# Redesigning a minibinder against an HTH marR-type protein

The target is an HTH marR-type domain-containing protein from Alphaproteobacteria.

Target sequence: MAQRFRHPAEYYTDPENSIGYLARVVFRSFSRLLERGTLTHDVSAGQWRFLRQLWRQDGITQRELSERVGMREPTTVVALKSLEAAGFIRREKTDTDKRKTYIYLTPHAKRLELVLAPMNAEIHEIATRGMTDAEVATLQAMLRRVVENLADETRTLSVLSDVQA

Starting binder: KLTKDEKVDLAYSYYKEFVEIAEDLDYSDYVEAFRFFKKAIEEYLEAINESDSSDDEKLKMLIEMLKQTLEIAEKLKKK

Predicted starting complex, target first:
Amino acid sequence: MAQRFRHPAEYYTDPENSIGYLARVVFRSFSRLLERGTLTHDVSAGQWRFLRQLWRQDGITQRELSERVGMREPTTVVALKSLEAAGFIRREKTDTDKRKTYIYLTPHAKRLELVLAPMNAEIHEIATRGMTDAEVATLQAMLRRVVENLADETRTLSVLSDVQA
Amino acid sequence: KLTKDEKVDLAYSYYKEFVEIAEDLDYSDYVEAFRFFKKAIEEYLEAINESDSSDDEKLKMLIEMLKQTLEIAEKLKKK
């Protein structure tokens, strides 16, 4: 039985104009453009997910990082080992609480942010060409709302491997 | 006096200050300031492809260019 509230675009446009299809194309287009820089600097999509959070704020606990990326801690531990082996992070435990591991960027990762920041900004400028600031803000809000609606339905399907930068 | 890593940290600190100021600029000023930042990174990357200068000299150039970029952003904020 079809849902009574299926979006009108699904009835009046071909599949190429559905919200789901458009989101997939957008994701793949961003990923392709981003790969240009990440391949040049040997950064995997999985590593990028964590680096993006750490570039906003490092010196946070492993638990906080897991929460920000949206992954369970065991998966985060594996990713952190990869990042450490590549020289992007260092891990430290404090003398006061050995159960907490703090994650810091290395100079190598800081330099990486410097060299990739122009590319990341350019991709976003290309994607929003011709939009006003208000239109971009609205688009962001609507996409966040879609993410939240879908997260409610997929909460029991914790699938970290499907997320890409 | 500064190590290579400390020079990277200094460049990074100028970048973070630039980002904070740039986020407060109106759009046209942001675009102008960002062009200087982009040029600084492009020249640094070009220097990396050249074999004549040391990593230390390349980092010193980057630090100076990012410092200038930050100064431009600060000037735009004050107008």

None of these binders has been made or tested, so every structure and binding effect is a prediction.

## Round 1: tryptophan in place of Lys38

Tryptophan in place of Lys38, on the binder's second helix, is predicted to weaken binding, so the parent sequence stands. Both side chains rest on the target's Pro118. The large ring finds no new partner and removes a positive charge that may suit the target's nearby glutamates.

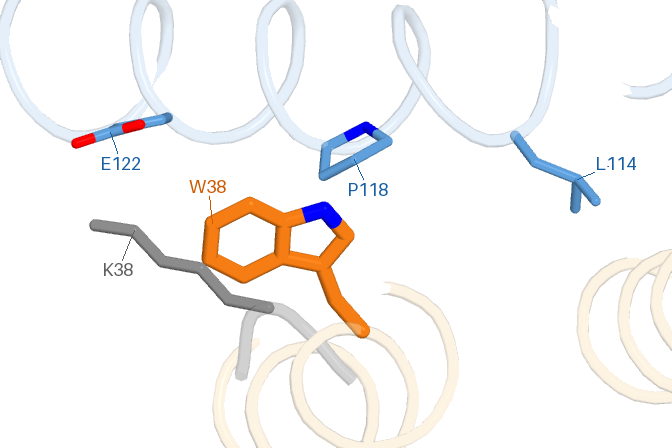
Binder Lys38 (gray) and its tryptophan replacement (orange), with target Leu114, Pro118 and Glu122 (blue). Only one of the repeated predictions is pictured each time, with dashes for its possible hydrogen bonds; the description keeps to bonds found in a majority of the models.

## Round 2: glutamate in place of Ile48

Glutamate in place of Ile48, later in that helix, brings a predicted gain and joins the parent sequence. Isoleucine only grazes the target's Arg111, whereas glutamate forms a salt bridge with it. Pairing these opposite charges probably explains the improvement.

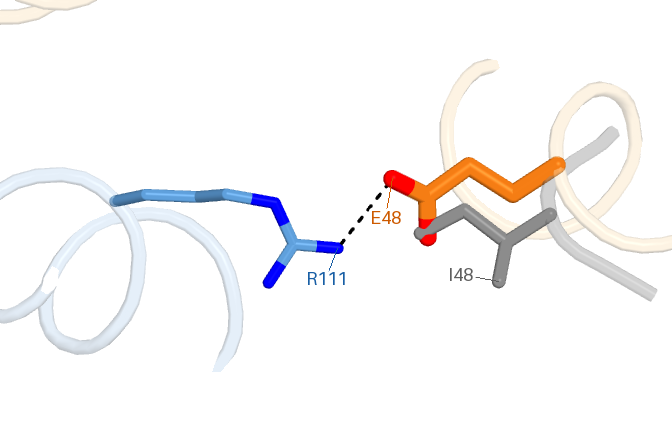
Glutamate in place of binder Ile48, beside target Arg111.

## Round 3: glutamate in place of Lys16

With glutamate in place of Lys16 on its first helix, the binder scores far below the parent sequence and is discarded. Lysine donates a hydrogen bond to the backbone of target Trp55 and forms a salt bridge with target Glu113. The variant cannot be placed reliably, plausibly because glutamate can do neither job and would repel Glu113.

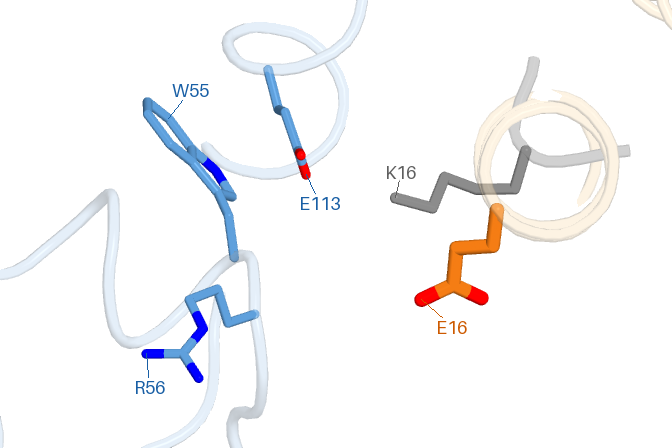
Glutamate in place of binder Lys16, with target Trp55, Arg56 and Glu113.

## Round 4: isoleucine in place of Val31

Isoleucine in place of Val31, on the binder's second helix, leaves predicted binding about level and is not kept. The extra carbon turns a glancing contact with target Glu125 into fuller packing, apparently worth little alone.

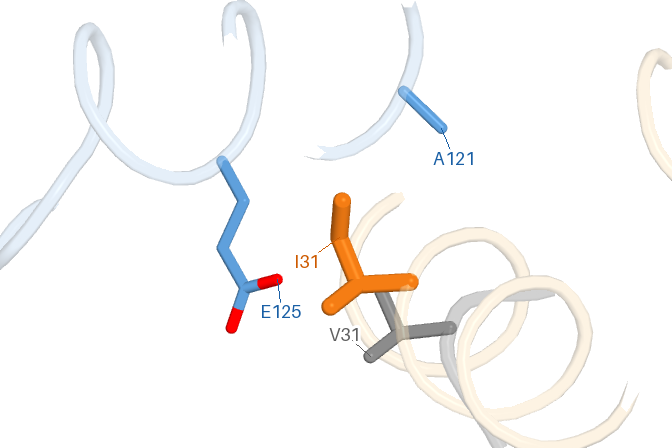
Isoleucine in place of binder Val31, near target Ala121 and Glu125.

## Round 5: isoleucine in place of Val8 and Val31, methionine in place of Phe34

Isoleucine in place of both Val8 and Val31, with methionine in place of Phe34, is predicted to strengthen binding. All three substitutions carry forward.

On the binder's first helix, Ile8 lies against target Pro107 and Arg111, as valine does. On the second, Ile31 again meets target Glu125, while Met34 keeps phenylalanine's contact with target Ala121 but gives up Ala117 and Pro118. Binder Lys38 also gains a salt bridge to Glu125. Ile31 alone makes little difference, so the gain probably involves one or both of the others, but their shares cannot be separated.

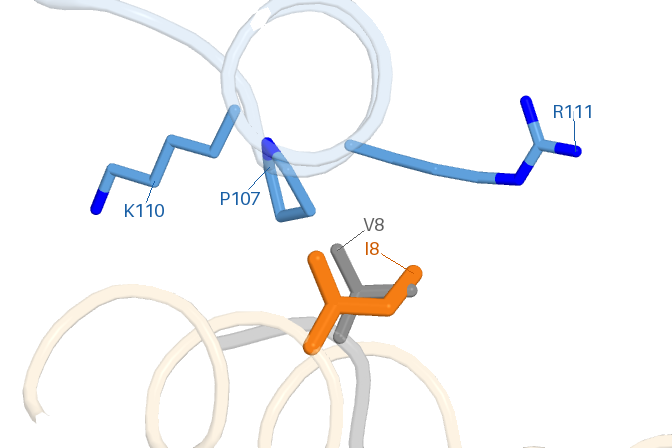
Isoleucine in place of binder Val8, with target Pro107, Lys110 and Arg111.

## Round 6: glutamine in place of Tyr27

Glutamine in place of Tyr27, at the start of the binder's second helix, scores about even with the parent sequence, which stays. Tyrosine hydrogen-bonds to target Thr128 and leans on Thr128, Asp133 and Val136. Glutamine retains only the Asp133 contact, suggesting that the ring is dispensable.

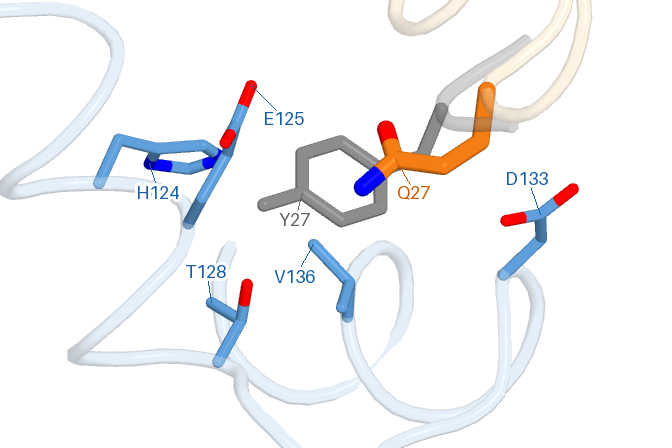
Glutamine in place of binder Tyr27, with target His124, Glu125, Thr128, Asp133 and Val136.

## Round 7: proline in place of Ala11

Proline in place of Ala11 causes a large predicted loss and is dropped. Alanine hardly reaches target Leu114, yet the variant has no dependable bound model. The likely problem is the binder's first helix: proline lacks the backbone hydrogen a helix needs and may kink it.

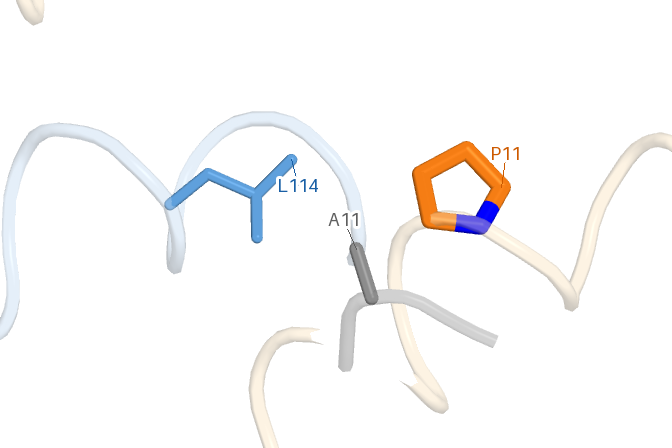
Proline in place of binder Ala11, near target Leu114.

## Round 8: methionine in place of Leu45

Methionine in place of Leu45, on the binder's second helix, makes little predicted difference, and leucine stays. Either hydrophobic side chain sits against target Val115, and they seem to serve equally well.

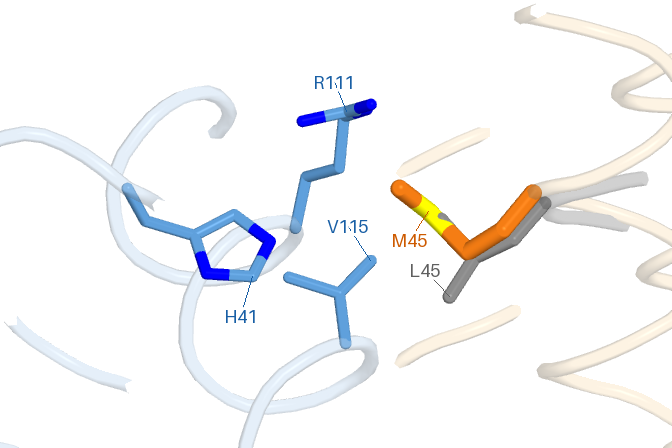
Methionine in place of binder Leu45, with target His41, Arg111 and Val115.

## Round 9: lysine in place of Met34

Lysine in place of Met34 is predicted to diminish binding and is set aside. The contact with target Ala121 survives, but binder Lys38, one helical turn away, loses its salt bridge to target Glu125. A charge may fit poorly over nonpolar alanine, or it may disturb the neighboring lysine.

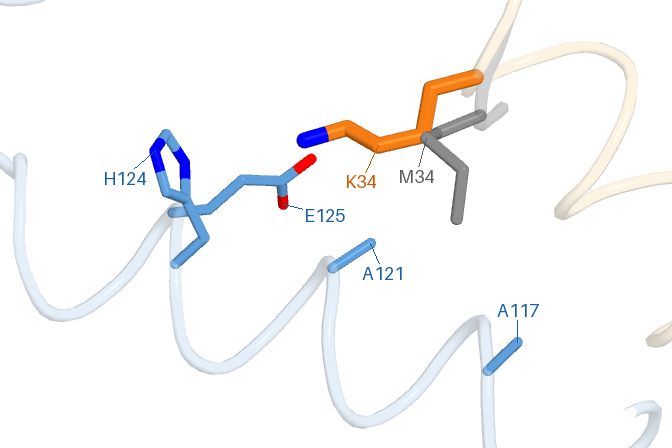
Lysine in place of binder Met34, with target Ala117, Ala121, His124 and Glu125.

## Round 10: glutamine in place of Tyr12

Glutamine in place of Tyr12, on the binder's first helix, scores far below the parent sequence, so tyrosine remains. Tyrosine lies against target Lys110 and Glu113 and hydrogen-bonds to the latter. The variant's placement is uncertain, but glutamine probably lacks the reach and broad surface to do the same.

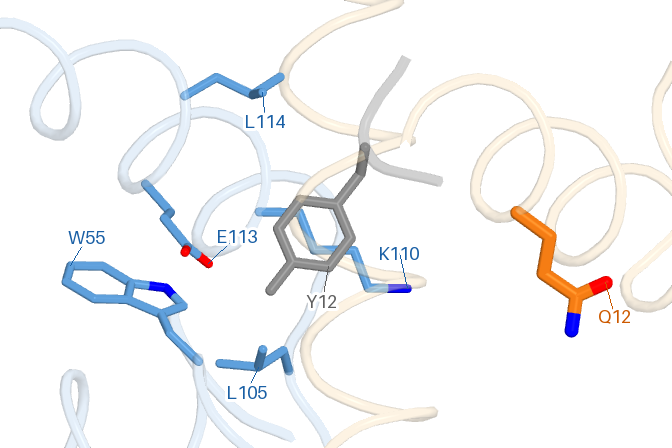
Glutamine in place of binder Tyr12, overlaid on the parent's pose, with target Trp55, Leu105, Lys110, Glu113 and Leu114.

## Round 11: aspartate in place of Tyr15

Aspartate in place of Tyr15, a turn further along, is predicted to weaken binding sharply and is rejected. Tyrosine covers target Glu113, Leu114 and Ala117 and donates a hydrogen bond to Glu113. No trustworthy complex emerges with aspartate, which would presumably leave that patch uncovered and bring like charges together.

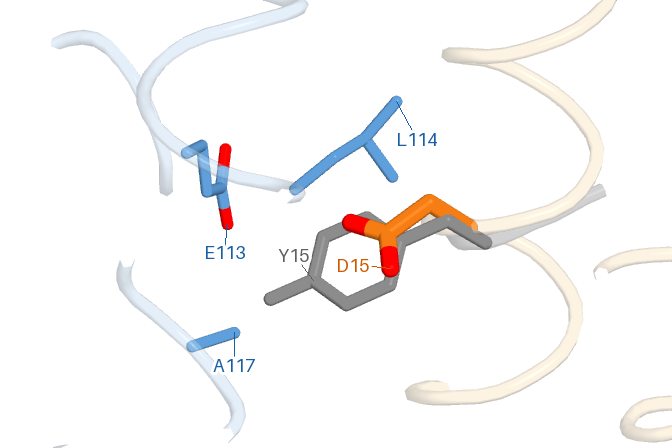
Aspartate in place of binder Tyr15, overlaid on the parent's pose, with target Glu113, Leu114 and Ala117.

## Round 12: phenylalanine in place of Asp9, leucine in place of Phe37, lysine in place of Glu48

Combining phenylalanine in place of Asp9, leucine in place of Phe37 and lysine in place of Glu48 gives a large predicted loss, and none is kept. In the parent sequence, Asp9 on the first helix pairs with target Lys110. On the second, Phe37 covers target Ala117 and Pro118, and Glu48 pairs with target Arg111.

The variant has no reliable bound arrangement. Lost salt bridges, thinner packing and a lysine facing arginine could all contribute, but no single substitution can be blamed.

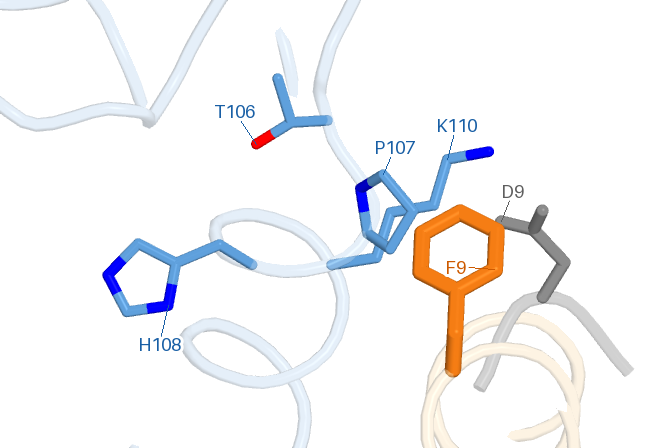
Phenylalanine in place of binder Asp9, overlaid on the parent's pose, with target Thr106, Pro107, His108 and Lys110.

## Round 13: leucine in place of Ile41

Leucine in place of Ile41, on the binder's second helix, scores below the parent sequence and is not adopted. Both isomers touch target Leu114, Val115 and Pro118, but their surroundings shift. Binder Tyr44 stops packing against target Arg111, and binder Arg35 replaces Lys38 as the partner of target Glu125. Binder Phe37 reaches target Leu114, and binder Tyr27 gains a hydrogen bond to the backbone of target His124. These mixed changes do not clearly explain the loss.

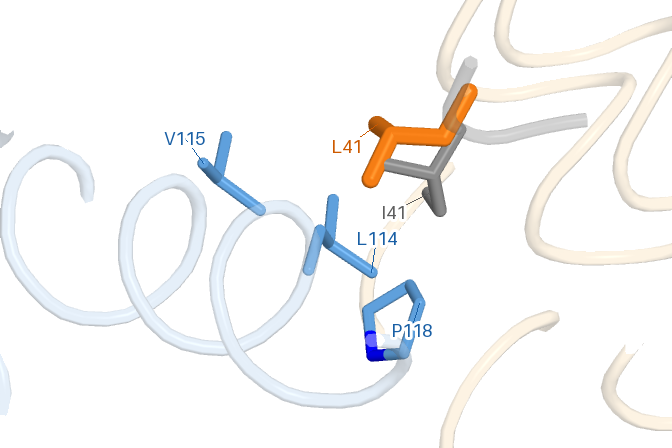
Leucine in place of binder Ile41, with target Leu114, Val115 and Pro118.

## Round 14: proline in place of Tyr27

With proline in place of Tyr27, predicted binding is essentially unchanged, and the parent sequence stands. Proline touches target Asp133 and Val136 but loses Thr128, while binder Arg35 takes over the salt bridge to target Glu125 from Lys38. Proline is probably tolerated because the start of a helix does not need its missing backbone hydrogen.

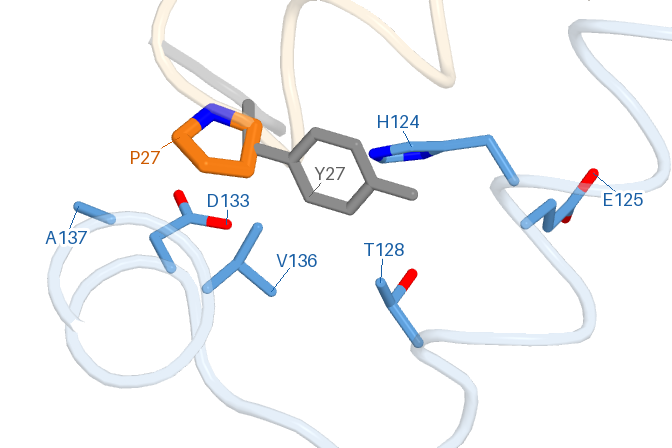
Proline in place of binder Tyr27, with target His124, Glu125, Thr128, Asp133, Val136 and Ala137.

## Round 15: asparagine in place of Tyr27

Asparagine in place of Tyr27 is predicted to boost binding and enters the parent sequence. It keeps the hydrogen bond to target Thr128 and the contact with Val136, and adds a hydrogen bond to target His124. Binder Tyr12, Asp26 and Tyr30 also gain contacts with target Leu114, Asp133 and His124, respectively. Since the longer glutamine brings no gain, the short amide may have just the reach to bond while letting its neighbors settle closer.

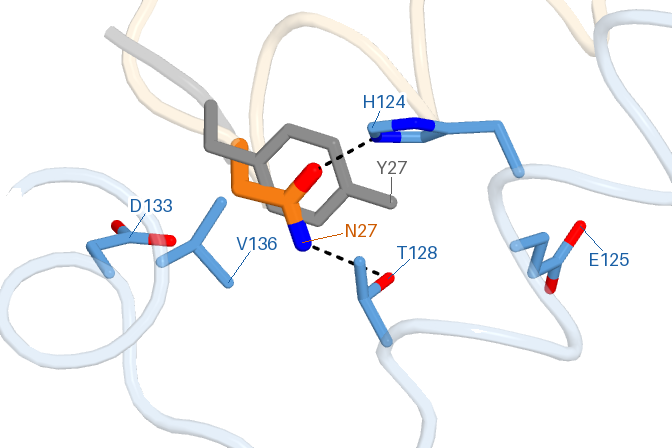
Asparagine in place of binder Tyr27, with target His124, Glu125, Thr128, Asp133 and Val136.

## Round 16: tryptophan in place of Tyr12, glycine in place of Asp26, tyrosine in place of Asn27

Tryptophan in place of Tyr12, glycine in place of Asp26 and tyrosine in place of Asn27 together produce a predicted loss and are not retained.

Binder Trp12 still touches target Lys110 and hydrogen-bonds to Glu113, but no longer packs against Glu113 or Leu114. Gly26, in the binder's loop, removes both a like-charge pairing and a contact with target Asp133. Binder Tyr27 hydrogen-bonds to target Thr128 and the His124 backbone. Meanwhile, binder Tyr15 loses its hydrogen bond to Glu113, and binder Tyr30 leaves His124. Undoing the previous round probably costs something, but the other substitutions' effects remain unresolved.

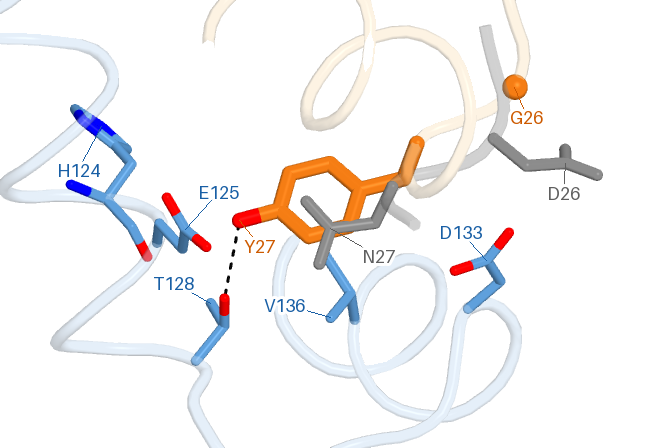
Tyrosine in place of binder Asn27 and glycine in place of Asp26, with target His124, Glu125, Thr128, Asp133 and Val136.

## The final design

The best design comes from round 15 and scores far above the start, with a confidently predicted interface. It carries Ile8, Asn27, Ile31, Met34 and Glu48.

Final binder: KLTKDEKIDLAYSYYKEFVEIAEDLDNSDYIEAMRFFKKAIEEYLEAENESDSSDDEKLKMLIEMLKQTLEIAEKLKKK

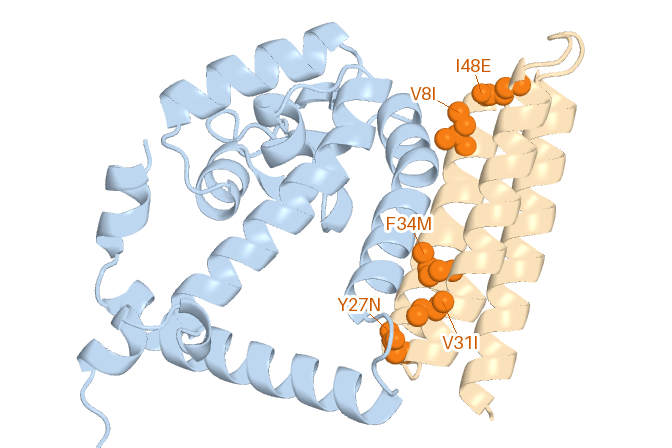
The final complex, with the target pale blue, the binder pale orange and side chains that differ from the start as orange spheres.

## What this target wants from a binder

On the binder's first helix, the predictions favor Tyr12, Tyr15 and Lys16 gathered around target Glu113, supplying aromatic surface, hydrogen bond donors and a positive charge. Acidic side chains complement the target's basic residues: binder Glu48 pairs with Arg111, and binder Asp9, never changed alone, pairs with Lys110.

Along the second helix, they favor nonpolar side chains at 34, 37, 41 and 45, facing the target from Leu114 to Ala121. Position 41 prefers isoleucine to leucine, while 45 accepts leucine or methionine. Position 27 tolerates variety but does best with asparagine bonding to target His124 and Thr128.

The predictions argue against acidic residues at binder positions 15 and 16, glutamine at 12, lysine at 34, tryptophan at 38 and proline within the first helix.